The target was a glutathione transferase from Rhabditida.

Target sequence: MPSYQLIYWDARALAEVSRQLFVLSETPFEDIRITRDQWLKKYKEDSPLGKIPILIIDGKKLAQSHAIARYLARKFG

Starting antibody Fv, numbered sequentially along each chain: VH: QVQLQQPGAELVRPGASVKLSCKASGYTFDASQMNWFKQRPDQGLEWIGRIFPLIDLIHYNQKFKDKAILTVDRSSSTAYMQLSSLTSEDSAVYYCTRLYLYVSGGYITDYWGQGTSVTVSS VL: DVVMTQTPLSLPVSLGDQASISCRSSQTFSNKYYGSFLHWYLQKPGQSPKLLIYKVSNRDSGVPDRFSGSGSGTDFTLKISRVEAEDLGVYFCSQLSLRSFTFGGGTKLEIK

The predicted pose of the binder on its target:
Amino acid sequence: MPSYQLIYWDARALAEVSRQLFVLSETPFEDIRITRDQWLKKYKEDSPLGKIPILIIDGKKLAQSHAIARYLARKFG
Amino acid sequence: QVQLQQPGAELVRPGASVKLSCKASGYTFDASQMNWFKQRPDQGLEWIGRIFPLIDLIHYNQKFKDKAILTVDRSSSTAYMQLSSLTSEDSAVYYCTRLYLYVSGGYITDYWGQGTSVTVSS
Amino acid sequence: DVVMTQTPLSLPVSLGDQASISCRSSQTFSNKYYGSFLHWYLQKPGQSPKLLIYKVSNRDSGVPDRFSGSGSGTDFTLKISRVEAEDLGVYFCSQLSLRSFTFGGGTKLEIK
């Protein structure tokens, strides 16, 4: 089973649909909620598009909220 | 605060169609899913389906796949359910609900519209 | 399809009595990561359902401690330790998964 890390603010907004799909599919994931400071110091430089949410799947990054949600919807069927 | 506005009643004839609305406010419409339920008098609640407005993902209860069509208008934060080929069996109260994800990873229906009473009569 | 069976269908009580409502599922739906999405709702006359208990035993905000939920596997119970007039109405258990969102048939709590 792949490891999943979903990175976003401590807010529902653009990440919430993806969180819902993980939980409804009974798929474990790491729900990583970052602060603005952590974004600027750690995550932004290593992000694919300088934006969140980011889904990390076995170390590979997928960006953009719509793309992440559609990927999960297809994956979980 | 969260609100789901539904019209109170619809009177329709057998064989017709009706389009029920559910206007949402007080939260980010795209960040949630909308669920629809049917309740007949003195009976339990039947799930019709859910829609994720962000990506137009729809899951239907198989029983209702040929009866109901779920849609959204994201610009007006409004969910719709169209019911077709109405019979007396479709006379019921129909609820829209917001499904909320708790921090512990559980889902609940945390807000319910007041319901639309549909009466199908000749 | 998961079928949720509630008993009894009608539960006449006197005020101050203890009430007990059973909910049985046709299959186990517990998940080792998220637990059981088994919830209890109360619908008072002329109102929409309101959440009482989520994930088997957790009271929603503002729900009095005379309400308690318990159970595991396929068997779940809602108890009301001392029934008050405001508790009258129809109680539903519910279950949620990716493919299924089902409610029990309801238990009407009413005065003898």

All structures and binding effects described here were computed, not measured.

## Mutant 1: VH 32 and 102

VH Ser32 to His with VH Tyr102 to Asn was predicted to be damaging relative to the starting design, which remained the running best. In CDR-H1, the serine had only grazed target Gln20, whereas histidine lay against target Arg12. Position 102, in CDR-H3, made no lasting target contact as either residue, so the contacts did not explain the loss.

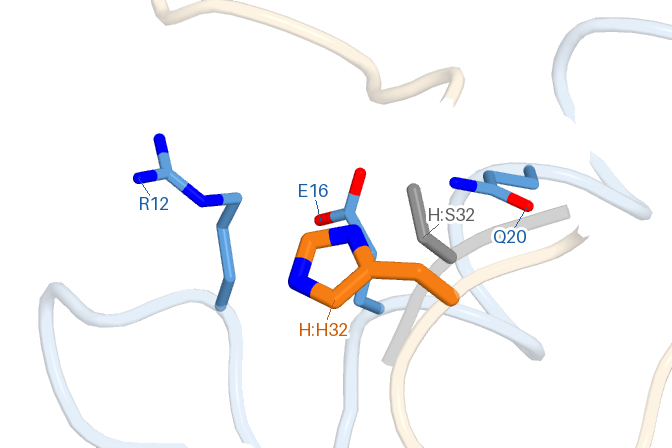
VH Ser32 to His near target Arg12, Glu16 and Gln20, with the old side chain gray, the new one orange and the target blue. The close-ups each come from a single predicted structure, whose polar contacts are dashed; the text goes by what most predictions agree on, which may be fewer bonds.

## Mutant 2: VH 57 and VL 31

VH Leu57 to His and VL Asn31 to Tyr were together predicted to be tolerated, but were not kept. Histidine rested on target Ala73, as the CDR-H2 leucine had. In CDR-L1, tyrosine largely gave up the asparagine's contact with target Glu26, while the backbones of VL Lys32 and Tyr33 gained hydrogen bonds to that residue, perhaps compensating.

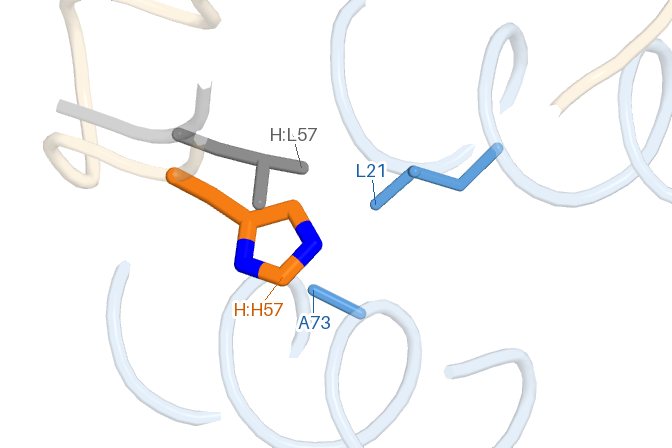
VH Leu57 to His beside target Leu21 and Ala73.

## Mutant 3: VH 100

VH Tyr100 to Arg left predicted affinity essentially unchanged, and the running best stood. Both CDR-H3 side chains packed against target Arg12. Arginine brought two positive charges close together, but guanidinium groups can stack, which may have offset the repulsion.

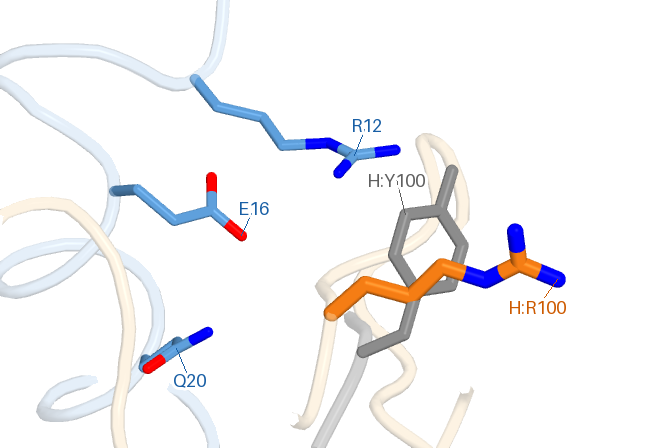
VH Tyr100 to Arg with target Arg12, Glu16 and Gln20.

## Mutant 4: VH 52

With VH Phe52 to Gly, predicted affinity was lower than for the running best. The CDR-H2 ring had covered Val17 and Leu21, a hydrophobic pair one turn apart on a target helix. The mutant could not be placed reliably, but glycine presumably left that patch uncovered and may also have loosened the loop.

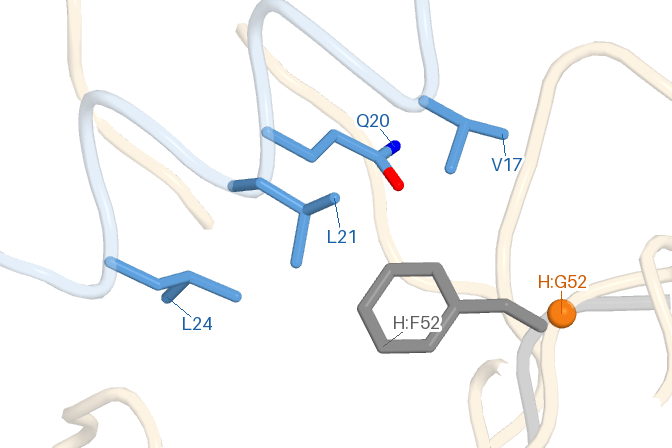
VH Phe52 to Gly facing target Val17, Gln20, Leu21 and Leu24.

## Mutant 5: VH 52 and VL 98

The mutant combining VH Phe52 to Tyr and VL Leu98 to Arg scored below the running best. Tyrosine kept target Val17 but lost Leu21. In CDR-L3, arginine still packed against target Leu24 and Ser25, but exchanged the main-chain hydrogen bond with Leu24 for a bond to the backbone of target Phe76. Both substitutions brought polar groups to largely nonpolar sites, so either could have been responsible.

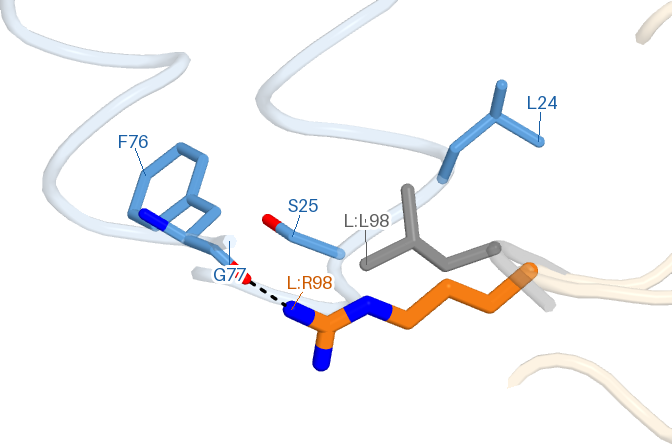
VL Leu98 to Arg among target Leu24, Ser25, Phe76 and Gly77.

## Mutant 6: VH 32 and VL 37

VH Ser32 to Arg plus VL Phe37 to Val was predicted to be severely damaging, and no trustworthy complex emerged. Arginine put a long, charged side chain where serine had just brushed target Gln20, near target Arg12. Valine removed the CDR-L1 ring that had rested on target Val23. Crowding, repulsion and lost packing were all plausible causes.

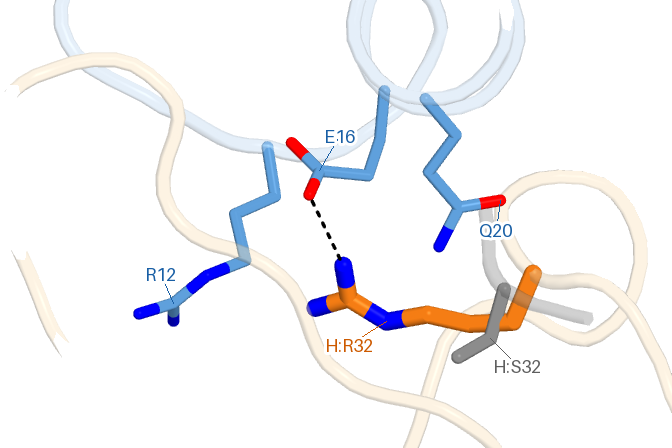
VH Ser32 to Arg near target Arg12, Glu16 and Gln20.

## Mutant 7: VH 101

VH Leu101 to Val was predicted to be tolerated, though it did not displace the running best. The shorter CDR-H3 side chain still reached target Val23, and its backbone gained a hydrogen bond to target Gln20. Neighboring VH Tyr100 picked up target Glu16 and Gln20. A smaller aliphatic residue apparently sufficed here.

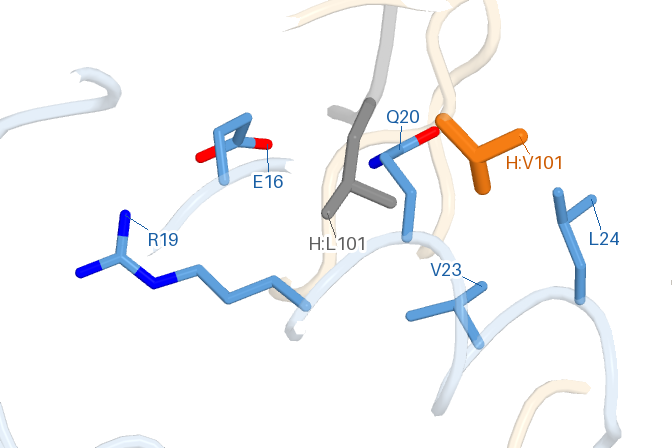
VH Leu101 to Val with target Glu16, Gln20, Val23 and Leu24.

## Mutant 8: VL 31 and 34

VL Asn31 to Ser with VL Tyr34 to Phe scored level with the running best and was not retained. Serine stayed against target Glu26. Phenylalanine, lacking the hydroxyl, lost the hydrogen bond to the backbone of target Thr27, but kept the packing on target Val23, Glu26 and Thr27 and added Phe29. This suggested that the ring mattered more than its hydroxyl.

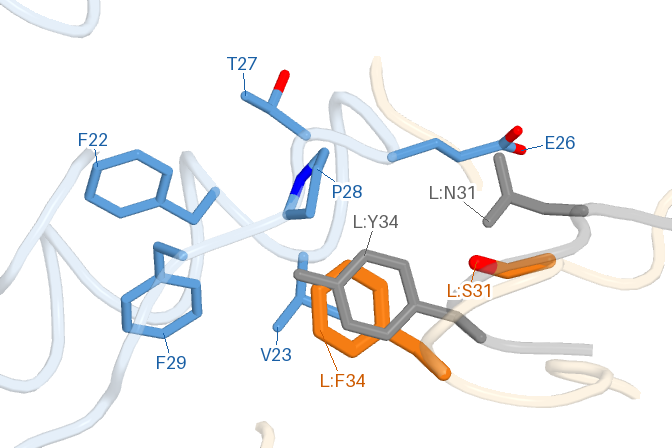
VL Tyr34 to Phe and VL Asn31 to Ser beside target Val23, Glu26, Thr27 and Phe29.

## Mutant 9: VH 54

VH Leu54 to Phe was predicted to be advantageous, and became the running best. The CDR-H2 leucine had touched target Val17 and His66. Phenylalanine kept both, extended to target Ser65 and Ala69, and gained a backbone hydrogen bond to His66. The broader ring probably filled the space between the two target helices more completely.

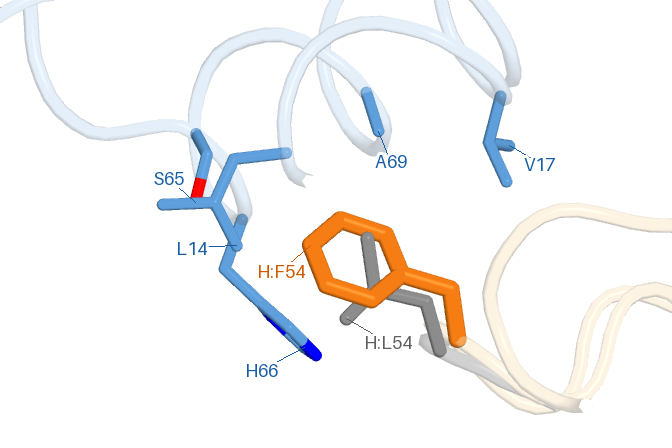
VH Leu54 to Phe among target Val17, Ser65, His66 and Ala69.

## Mutant 10: VH 33 and VL 38

Predicted affinity was far lower with VH Gln33 to Leu and VL Leu38 to Ala, and no dependable binding pose was obtained. In the running best, the CDR-H1 glutamine only skimmed target Gln20 and Leu24, and the CDR-L1 leucine had no stable target contact. So little direct contact could hardly explain the drop, and either residue may instead have supported the binding loops.

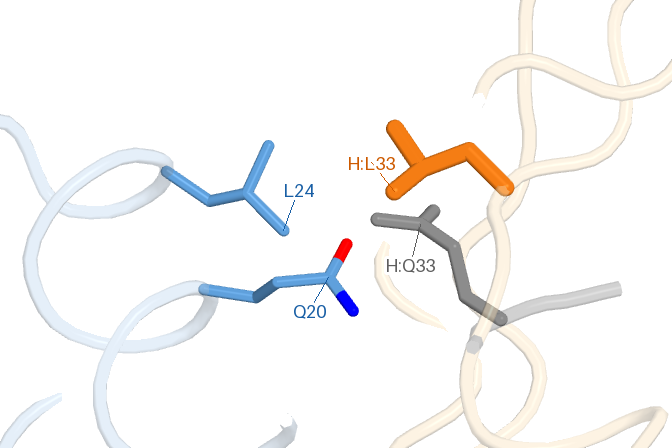
VH Gln33 to Leu beside target Gln20 and Leu24.

## Mutant 11: VH 100 and VL 34

VH Tyr100 to Thr together with VL Tyr34 to Trp scored below the running best. There, VH Tyr100 had packed against and hydrogen-bonded to target Arg12 and Glu16, whereas threonine retained only the Arg12 packing. Tryptophan traded target Pro28 for Phe29 and lost the bond to the Thr27 backbone. Since mutant 8 had tolerated losing that bond, threonine's short reach or the indole's bulk seemed likelier causes.

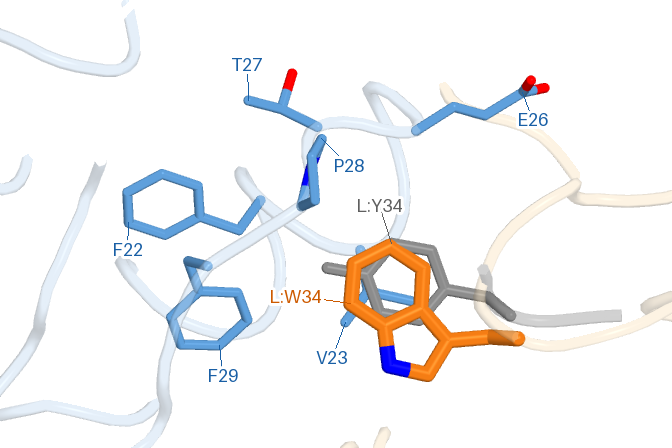
VL Tyr34 to Trp against target Val23, Glu26, Thr27, Pro28 and Phe29.

## Mutant 12: VH 57 and 59

Predicted affinity was higher with VH Leu57 to Phe and VH His59 to Phe, and both were carried into the running best. Position 57 extended from target Ala73 to Arg74, while position 59, previously without a consistent contact, settled on target Ala73 and Gly77. Alanine and glycine leave a flat surface that probably suited these CDR-H2 rings, although their individual contributions were not separated.

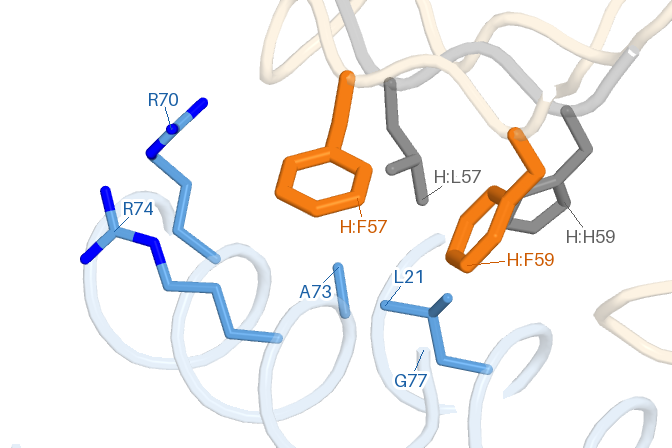
VH Leu57 to Phe and VH His59 to Phe near target Ala73, Arg74 and Gly77.

## Mutant 13: VH 33 and 101

VH Gln33 to Phe combined with VH Leu101 to Asn scored far below the running best. Phenylalanine packed against target Gln20 and Leu24, which glutamine had scarcely reached. Asparagine abandoned the leucine's contacts with target Gln20, Val23 and Leu24 and hydrogen-bonded to target Arg12 and Glu16 instead. The new polar bonds may have been poor compensation for hydrophobic packing, or the ring may have displaced CDR-H3.

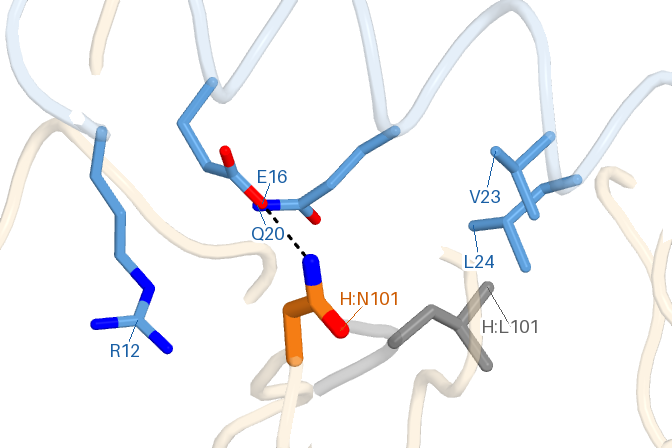
VH Leu101 to Asn with target Arg12, Glu16, Gln20, Val23 and Leu24.

## Mutant 14: VH 58 and VL 31

VH Ile58 to Ala with VL Asn31 to Arg scored above the running best and replaced it. Position 58, in CDR-H2, made no persistent target contact before or after. Arginine turned the asparagine's hydrogen bond to target Glu26 into a salt bridge, and the backbones of VL Lys32 and Tyr33 also bonded to Glu26. Those backbone bonds had appeared in mutant 2 without net benefit, so the charge pair was the likelier explanation, though it was never tested alone.

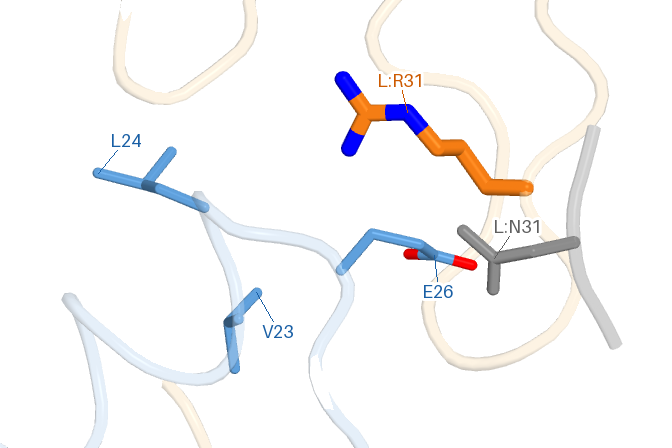
VL Asn31 to Arg near target Val23, Leu24 and Glu26.

## Mutant 15: VH 101 and VL 98

The pairing of VH Leu101 to Phe and VL Leu98 to Ser was predicted to be damaging, and was not kept. Phenylalanine preserved the packing on target Gln20, Val23 and Leu24. Serine held the main-chain bond to target Leu24 and the contact with Ser25, but lost the leucine's packing on target Leu21, Leu24 and Phe76. Emptying that hydrophobic site was the more apparent cost.

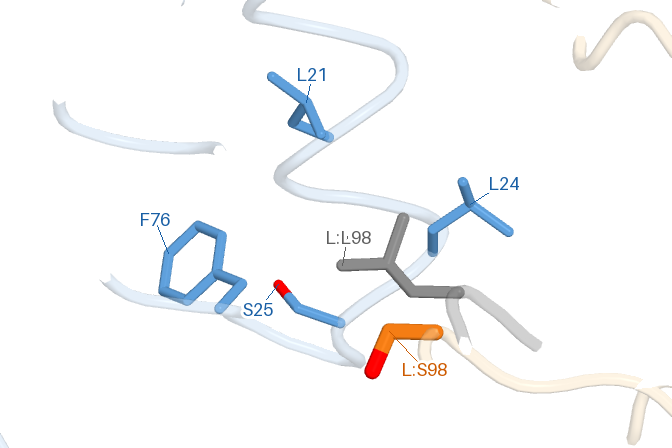
VL Leu98 to Ser among target Leu21, Leu24, Ser25 and Phe76.

## The final design

The best design overall was mutant 14, carrying VH Phe54, Phe57, Ala58 and Phe59 and VL Arg31. Its interface was confidently modelled, and its predicted affinity was far higher than that of the starting design.

Final sequence: VH: QVQLQQPGAELVRPGASVKLSCKASGYTFDASQMNWFKQRPDQGLEWIGRIFPFIDFAFYNQKFKDKAILTVDRSSSTAYMQLSSLTSEDSAVYYCTRLYLYVSGGYITDYWGQGTSVTVSS VL: DVVMTQTPLSLPVSLGDQASISCRSSQTFSRKYYGSFLHWYLQKPGQSPKLLIYKVSNRDSGVPDRFSGSGSGTDFTLKISRVEAEDLGVYFCSQLSLRSFTFGGGTKLEIK

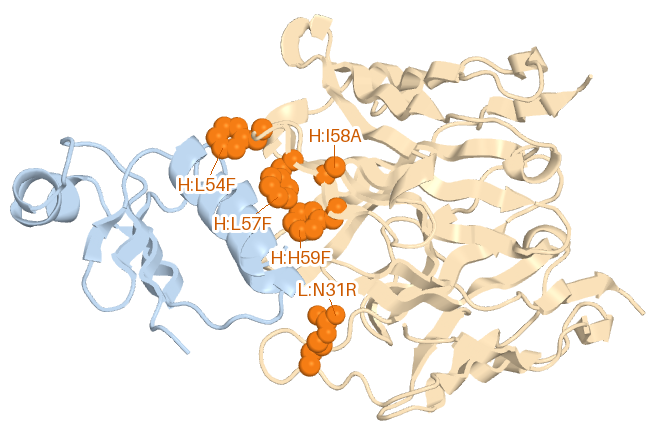
The final complex, with the target pale blue, the binder pale orange and the side chains that differ from the start as orange spheres.

## What the target wanted

The predictions favored an aromatic CDR-H2 spread across two target helices: VH Phe52 on target Val17 and Leu21, VH Phe54 between target Val17 and Ala69, and VH Phe57 and Phe59 around target Ala73. They also favored hydrophobic cover for target Val23 and Leu24, supplied by an aliphatic residue at VH 101, leucine at VL 98 and rings at VL 34 and 37. At the polar edges, a positive charge at VL 31 appeared to suit target Glu26, and either tyrosine or arginine at VH 100 served against target Arg12.

The clearest thing to avoid was removing the ring at VH 52. Predicted affinity also fell with bulky residues at VH 32, hydrophobic replacements for VH Gln33, polar residues at VH 101 or VL 98, and smaller side chains at VH 100, VL 37 or VL 38, although each of these was seen only alongside a second substitution.